The target is a ferrous iron transporter FeoA-like domain-containing protein from Verrucomicrobiota.

Target sequence: MTTQPHQRTHGHGAPQRMKLTELPTGASGRVCELSGKVEVCQRLREMGFCESAVVDKISGRHTLLCQLCGVRVALSSVAAQHIVVEPIRGAAGRAA

Starting antibody Fv, with each chain numbered sequentially: VH: QVQLVQSGAEVKKPGASVKVSCKASGYTSTNLNMNWMRQAPGQGLEWMGWIDDELDVVTYADKFQGRVTFTLDTSISTAYMELSRLRSDDTAVYYCARPGEDLKPFDFAKWGQGTLVTVSS VL: DVVMTQSPLSLPVTLGQPASISCRSSQSLLDSEGKNLLHWYLQKPGQSPQLLIYLASNRLWGVPDRFSGSGSGTDFTLKISRVEAEDVGVYYCMQRRKPPPTFGQGTKLEIK

This is the structural model for those sequences.
Amino acid sequence: MTTQPHQRTHGHGAPQRMKLTELPTGASGRVCELSGKVEVCQRLREMGFCESAVVDKISGRHTLLCQLCGVRVALSSVAAQHIVVEPIRGAAGRAA
Amino acid sequence: QVQLVQSGAEVKKPGASVKVSCKASGYTSTNLNMNWMRQAPGQGLEWMGWIDDELDVVTYADKFQGRVTFTLDTSISTAYMELSRLRSDDTAVYYCARPGEDLKPFDFAKWGQGTLVTVSS
Amino acid sequence: DVVMTQSPLSLPVTLGQPASISCRSSQSLLDSEGKNLLHWYLQKPGQSPQLLIYLASNRLWGVPDRFSGSGSGTDFTLKISRVEAEDVGVYYCMQRRKPPPTFGQGTKLEIK
Repeated sequence: MTTQPHQRTHGHGAPQRMKLTELPTGASGRVCELSGKVEVCQRLREMGFCESAVVDKISGRHTLLCQLCGVRVALSSVAAQHIVVEPIRGAAGRAA
Repeated sequence: QVQLVQSGAEVKKPGASVKVSCKASGYTSTNLNMNWMRQAPGQGLEWMGWIDDELDVVTYADKFQGRVTFTLDTSISTAYMELSRLRSDDTAVYYCARPGEDLKPFDFAKWGQGTLVTVSS
Repeated sequence: DVVMTQSPLSLPVTLGQPASISCRSSQSLLDSEGKNLLHWYLQKPGQSPQLLIYLASNRLWGVPDRFSGSGSGTDFTLKISRVEAEDVGVYYCMQRRKPPPTFGQGTKLEIK
């Protein structure tokens, strides 16, 4: 099931933050927050979900497939809900 | 004592696949994770990716995406790396690696002995 | 990808003399906690790589104190105060600040 964005914009101000699970398939986002226990956050950061990293969401059902700089990551939706992104306007995602 | 023991050397033809195993022993942690590296003859080290059963995560370096698959069999503490559509430039020693008990993730302190994969026409 | 550049690539050394190996990264390796996410490995002939120094300057247990690491940000150095025959092999720096982890080209240390 594809997550739809929950953001509403007023004019063209700053985009609203959303969980990576909510980012539409094919869209891109910039990592702005990691939530949860310190150990989980540190492991996600080491995988490349560090602040300001750009994530392209390629596909998503029970397992999300994402592209980061230099790596392709498959992660569960459970893990992905700890990653908060700011959608990048006009960016198109990439096909798998 | 923590050990990583890999499967033996393999000779393959171009277009075939190879599956290398890496059995972990001596760890007190229940988490099974594994990094995979390779080293072509006379060349340096290249990270291929990582798999972790606790986060249910698999990460592949872009160069290998689409050709490599990592799996785990936690019942026997064994990680697998399968590389498909082999080419002659895939000839390399393949290593599994992970941190020791006292180190942070990606501090590759423990390495398998290496598995030579030779791809020749 | 973060490019790791080592110098020199070949390092012939007389037994008992010091050795110094440089490693430069294309991006800062400092994390938000001020740690340098850079490691040094030695690969002895016919063996797997072994970790010597982690986080730029910390010796792994069992590594002789003649090995020391220094540097920060983008410039790092591994020093051997007095080279012994067992130190022969290829030395690699590796960064894990940004995926994918990347290695330097290696520095082959030989006794002349």

All structures and outcomes here are predictions from a model, and none has been checked in the lab.

The first variant swaps heavy Glu54 to Leu and heavy Asp56 to Ser. Glu54 forms a salt bridge with target Arg43, while Asp56 rests against target Ser76 and shares a backbone hydrogen bond with it. By the score, the variant is far inferior to the starting design, which remains the reference until something beats it. No reliable binding pose emerges. The lost charge pair is the likelier cause, since serine can still make a backbone bond.

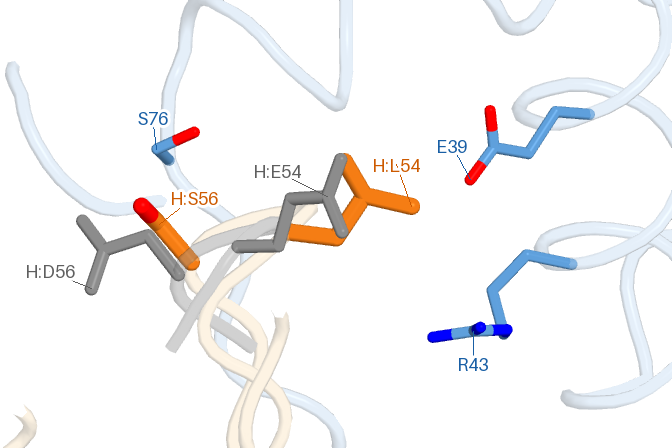
Heavy Glu54 to Leu and Asp56 to Ser near target Glu39, Arg43 and Ser76, with old side chains gray, new ones orange and target residues blue. The close-ups each come from a single predicted structure, whose polar contacts are dashed; the text goes by what most predictions agree on, which may be fewer bonds.

Next, heavy Glu54 to Asp shortens that partner of target Arg43, and light Pro99 to Ile replaces a ring lying against target Met47, Gly48 and Val71. The pair is far inferior by the score, and its placement is uncertain. Aspartate keeps the charge, so suspicion falls on isoleucine, whose branch close to the backbone may fit poorly.

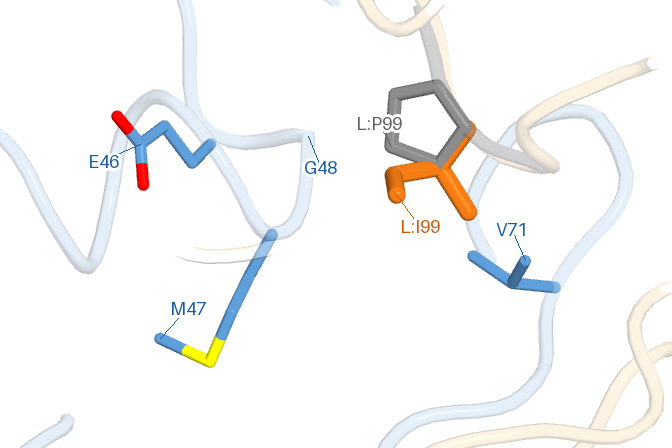
Light Pro99 to Ile, laid onto the reference pose beside target Glu46, Met47, Gly48 and Val71.

Heavy Pro105 to Arg comes with light Pro100 to Trp. The heavy proline grazes target Glu46, and the light one sits on target Gly70 and Val71. The score rates this variant far inferior. There is no dependable pose to inspect. Tryptophan may be too large for that target loop, but the arginine could also contribute.

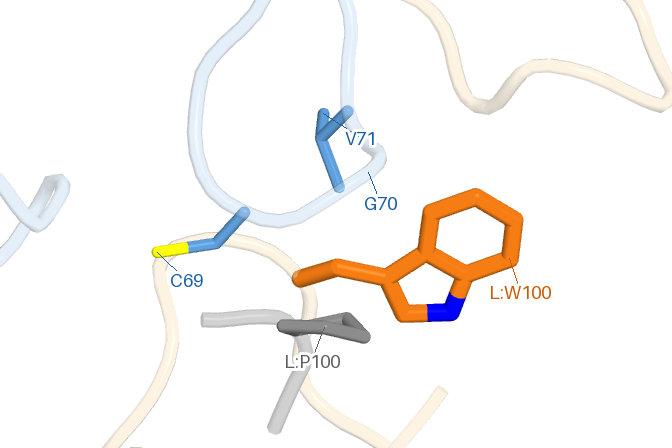
Light Pro100 to Trp beside target Cys69, Gly70 and Val71.

Light Arg97 to Phe changes a residue that only brushes target Cys50. The score is about level, so the reference stays. Phenylalanine finds no lasting contact, suggesting that this position contributes little.

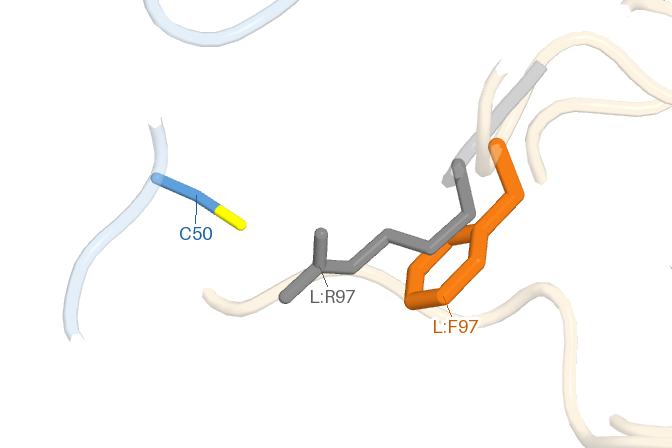
Light Arg97 to Phe near target Cys50.

Heavy Val58 to Ile is paired with light Pro99 to Met. Val58 makes a backbone hydrogen bond with target Ala74, and Pro99 touches target Met47, Gly48 and Val71. The score hardly moves, and neither swap is kept. Ile58 preserves the bond, Met99 adds target Glu46 to proline's contacts, and heavy Asp62 gains a hydrogen bond to the backbone of target Gly70. A flexible, nonpolar side chain apparently can stand in for this proline.

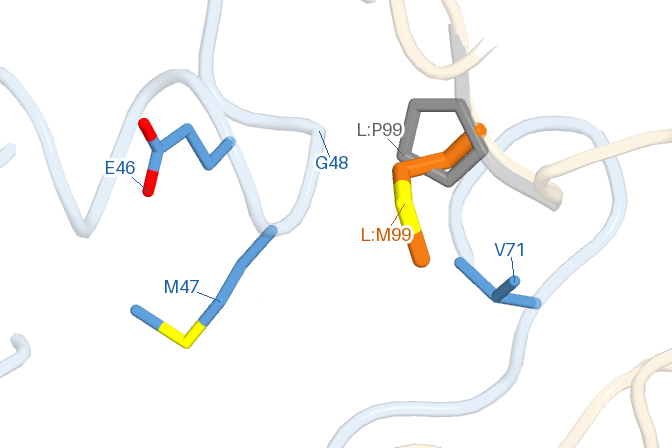
Light Pro99 to Met with target Glu46, Met47, Gly48 and Val71.

Another variant combines heavy Val58 to Leu, at the backbone link to target Ala74, with light Pro100 to Asp, over target Gly70 and Val71. It is far inferior by the score and cannot be placed with confidence. Putting a charge against a nonpolar patch is a plausible cause, although the leucine's effect is not separated out.

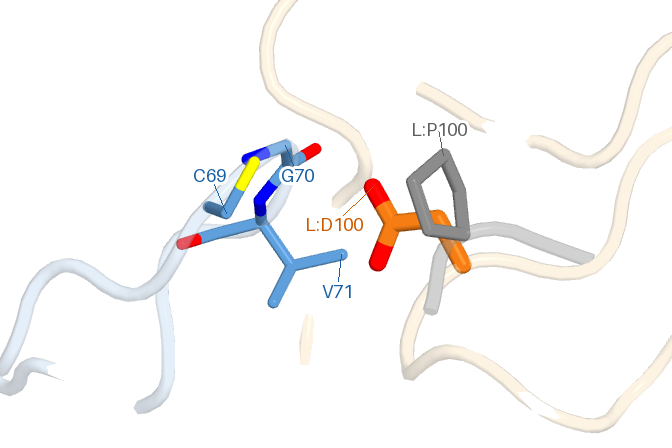
Light Pro100 to Asp, overlaid on the reference pose by target Cys69, Gly70 and Val71.

Heavy Val57 to Lys alters a CDR-H2 residue nestled against target Met47 and Leu75. This single swap proves far inferior by the score. The model settles on no convincing pose, probably because a long, charged side chain suits this hydrophobic spot poorly.

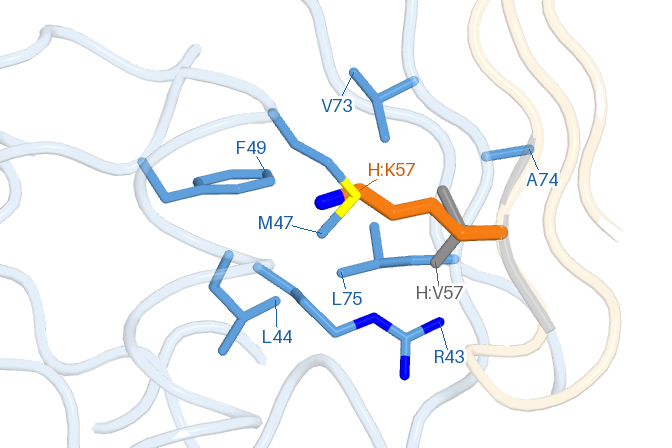
Heavy Val57 to Lys, laid onto the reference pose among target residues including Met47, Phe49, Val73 and Leu75.

Light Pro100 to Glu is tried alone, again at the contact with target Gly70 and Val71. By the score it is far inferior, and the pose is unresolved. Here the loss belongs to one position, where the compact proline likely supplies both a close fit and the shape of CDR-L3.

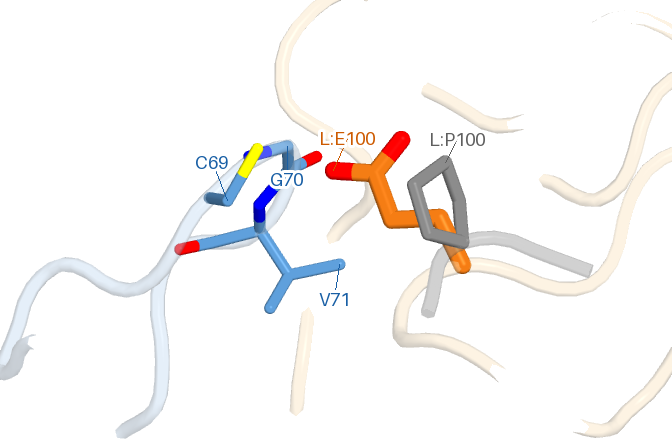
Light Pro100 to Glu, superimposed on the reference pose with target Cys69, Gly70 and Val71.

Heavy Asn31 to Met accompanies light Pro99 to Arg. Asn31 just reaches target Arg43, while Pro99 lies on target Met47, Gly48 and Val71. The result is far inferior by the score, with no trustworthy pose. Arginine's charge may be unwelcome on that largely nonpolar surface, though either swap could be responsible.

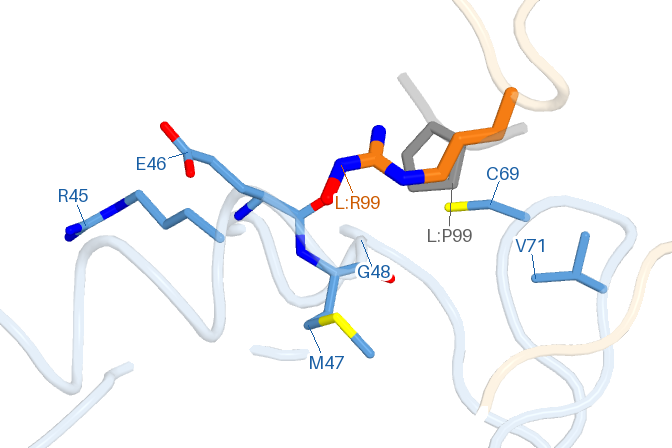
Light Pro99 to Arg near target Glu46, Met47, Gly48 and Val71.

Heavy Asp52 to Gly and heavy Val57 to Ile change, respectively, a salt bridge partner of target Arg43 and a contact with target Met47 and Leu75. The variant roughly ties the reference and is not carried forward. Gly52 makes no stable contact, and Ile57 keeps only Met47. The backbone bond to target Ser76 moves from heavy Asp56 to heavy Leu55, and light Pro99 leaves target Met47. The Asp52 bridge seems dispensable here, perhaps because heavy Glu54 also pairs with that arginine.

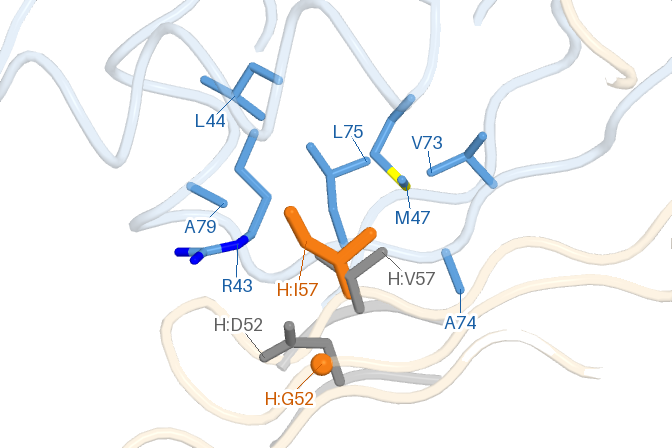
Heavy Asp52 to Gly and Val57 to Ile around target Arg43, Leu44, Met47 and Leu75.

Heavy Leu55 to Asn replaces a side chain that leans on target Arg43. It comes out inferior by the score, without a well-defined pose. A short, polar amide probably covers the arginine's hydrocarbon stem less well than leucine does.

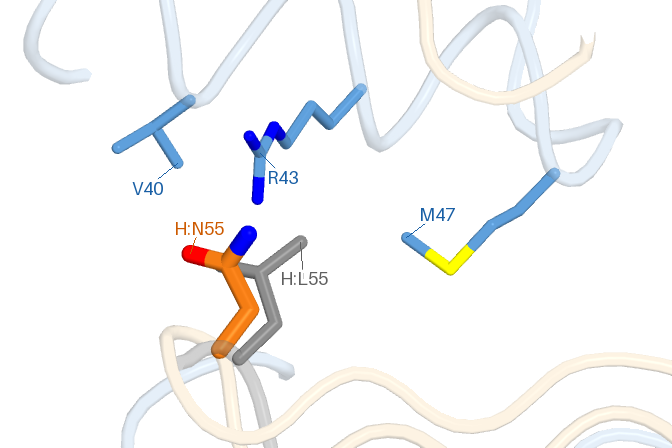
Heavy Leu55 to Asn with target Val40, Arg43 and Met47.

Heavy Asn31 to Gln, at the fringe of target Arg43, is combined with heavy Asp56 to Ser, at the contact with target Ser76. The score is essentially unchanged, and the reference stands. Gln31 has no persistent contact, while Ser56 retains the backbone bond. This tolerance points to Glu54 to Leu as the trouble in the first variant.

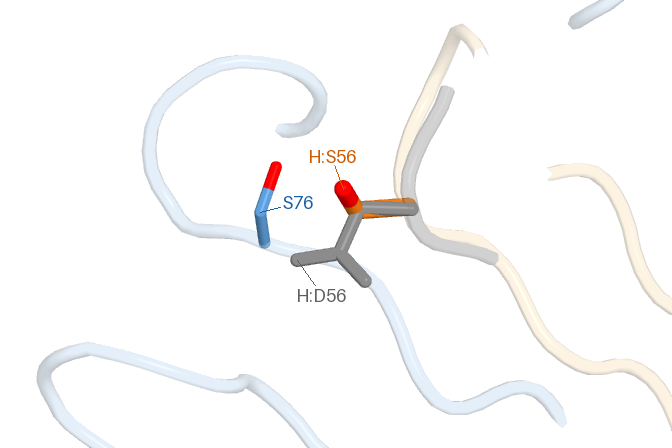
Heavy Asp56 to Ser beside target Ser76.

Heavy Val57 to Ala trims the side chain facing target Met47 and Leu75. This variant is far superior by the score and becomes the reference. Alanine keeps both contacts, and heavy Leu55 gains a backbone hydrogen bond to target Ser76 and a contact with target Ala79, although light Pro99 loses target Met47. The smaller residue may let CDR-H2 settle more comfortably against the target.

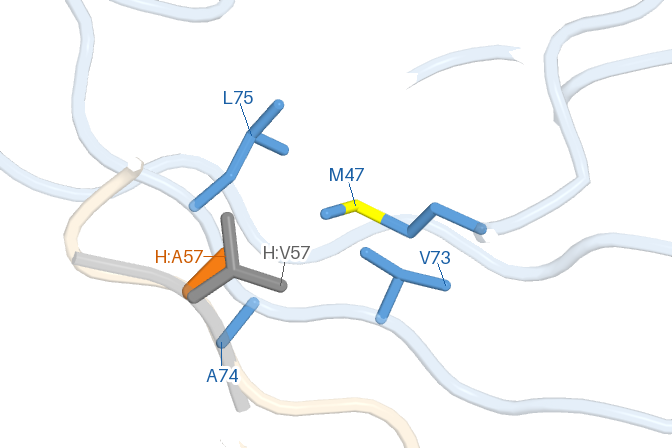
Heavy Val57 to Ala with target Met47, Val73, Ala74 and Leu75.

On that background, light Arg96 to His changes a residue now resting against target Glu46. The score stays about the same, and arginine is retained. Histidine holds no steady contact, so this interaction appears to matter little.

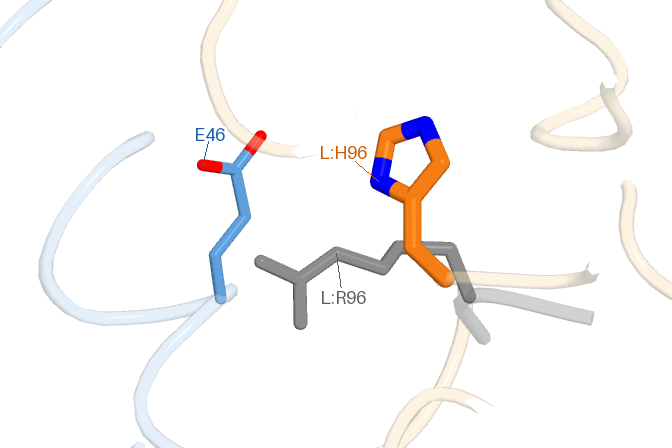
Light Arg96 to His near target Glu46.

Heavy Leu55 to Gln goes in with heavy Phe106 to Tyr. Leu55 now touches target Arg43, Met47 and Ala79 and bonds to target Ser76, while Phe106 skims target Glu46. The combination is inferior by the score. Tyr106 sits against Glu46, but Gln55 keeps only Arg43 and Met47. As with asparagine, a polar residue at heavy 55 is the likely cost, though the tyrosine is not ruled out.

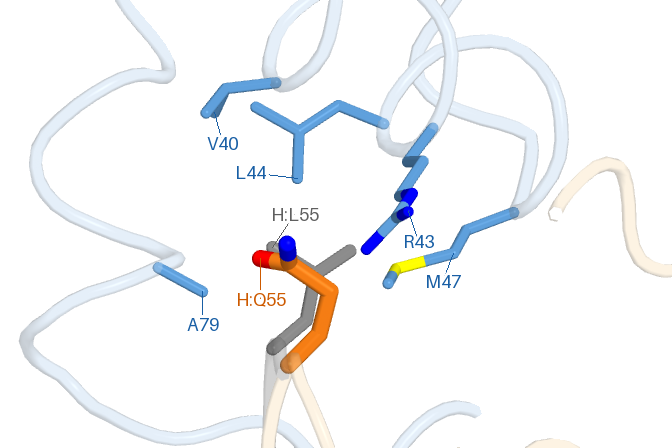
Heavy Leu55 to Gln among target Val40, Arg43, Leu44, Met47 and Ala79.

Heavy Glu54 to Asp and heavy Leu55 to Met alter the salt bridge to target Arg43 and the neighboring contact with target Arg43, Met47 and Ala79. By the score the pair is superior, making it the new reference. Asp54 keeps the bridge, Met55 lies across target Arg43, Leu44 and Met47, and heavy Asp52 now also presses on Arg43. Methionine may follow the helix surface better, despite dropping the bond to target Ser76, but neither swap can be credited alone.

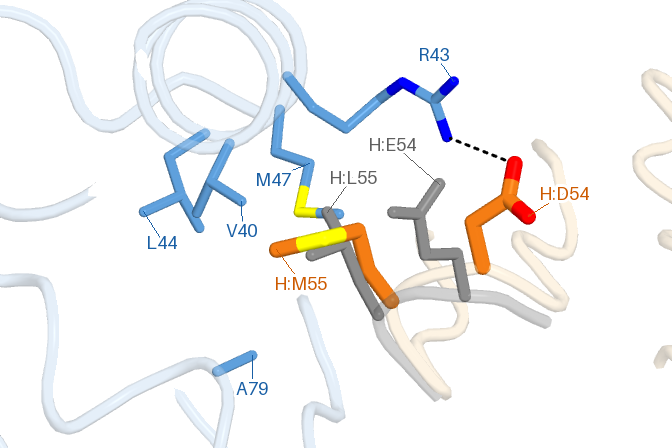
Heavy Glu54 to Asp and Leu55 to Met with target Val40, Arg43, Leu44, Met47 and Ala79.

In CDR-H3, heavy Gly100 to Tyr and heavy Leu103 to Ser change two residues with no consistent target contact. The variant is superior by the score and takes over as the reference. Neither new residue engages the target, and heavy Pro105 loses a contact with target Arg43, so the contacts do not explain the gain.

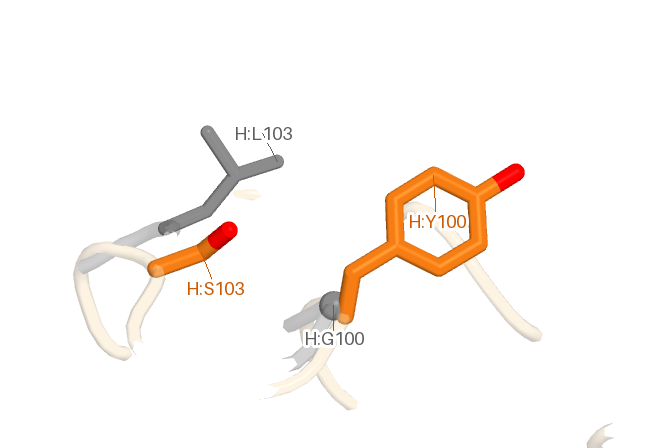
Heavy Gly100 to Tyr and Leu103 to Ser, with no target residue close enough to draw.

Heavy Asn33 to Ser is joined by heavy Tyr100 to Lys. Asn33 lightly touches target Arg43, and Tyr100 is off the interface. The score is comparable, so neither swap is adopted. Ser33 remains marginal, Lys100 finds no partner, and heavy Asp52 loses its packing against target Arg43. Tyrosine itself does not seem essential at heavy 100.

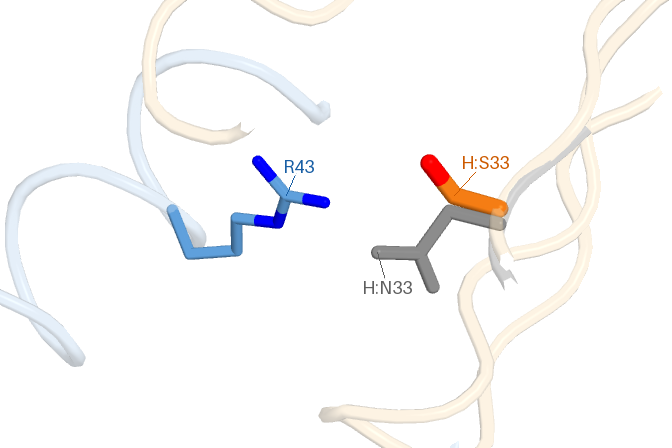
Heavy Asn33 to Ser near target Arg43.

The best design overall carries five heavy-chain swaps: Glu54 to Asp, Leu55 to Met, Val57 to Ala, Gly100 to Tyr and Leu103 to Ser. It is far superior to the start by the score, and its interface is predicted with confidence.

Final sequence: VH: QVQLVQSGAEVKKPGASVKVSCKASGYTSTNLNMNWMRQAPGQGLEWMGWIDDDMDAVTYADKFQGRVTFTLDTSISTAYMELSRLRSDDTAVYYCARPYEDSKPFDFAKWGQGTLVTVSS VL: DVVMTQSPLSLPVTLGQPASISCRSSQSLLDSEGKNLLHWYLQKPGQSPQLLIYLASNRLWGVPDRFSGSGSGTDFTLKISRVEAEDVGVYYCMQRRKPPPTFGQGTKLEIK

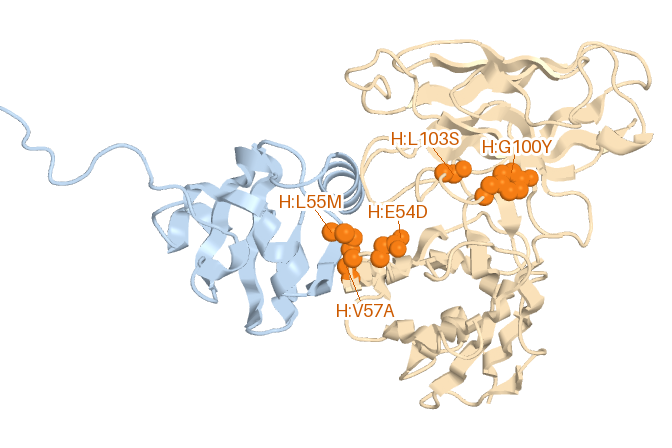
The final complex, with the target pale blue, the binder pale orange and side chains that differ from the start as orange spheres.

For this target, the predictions favor a binder that pairs backbone to backbone along an exposed strand and its adjoining loop. Heavy Asp56, Val58, Tyr60 and Asp62 bond in this way to target Ser76, Ala74, Arg72 and Gly70, and modest side-chain changes at heavy 56 and 58 appear tolerated. Beside that pairing, the clearest preference is for a small, nonpolar alanine at heavy 57. Toward the target helix, the model favors an acid at heavy 54 for target Arg43 and a sizeable hydrophobic residue, methionine or leucine, at heavy 55.

Around target Val71, which heavy Trp47 and Thr59 also cover, the predictions favor keeping light Pro100, with proline or methionine at light 99. They argue against lysine at heavy 57, polar amides at heavy 55 and an acid at light 100. On the weaker evidence of paired swaps, they also discourage leucine at heavy 54, tryptophan at light 100, and isoleucine or arginine at light 99.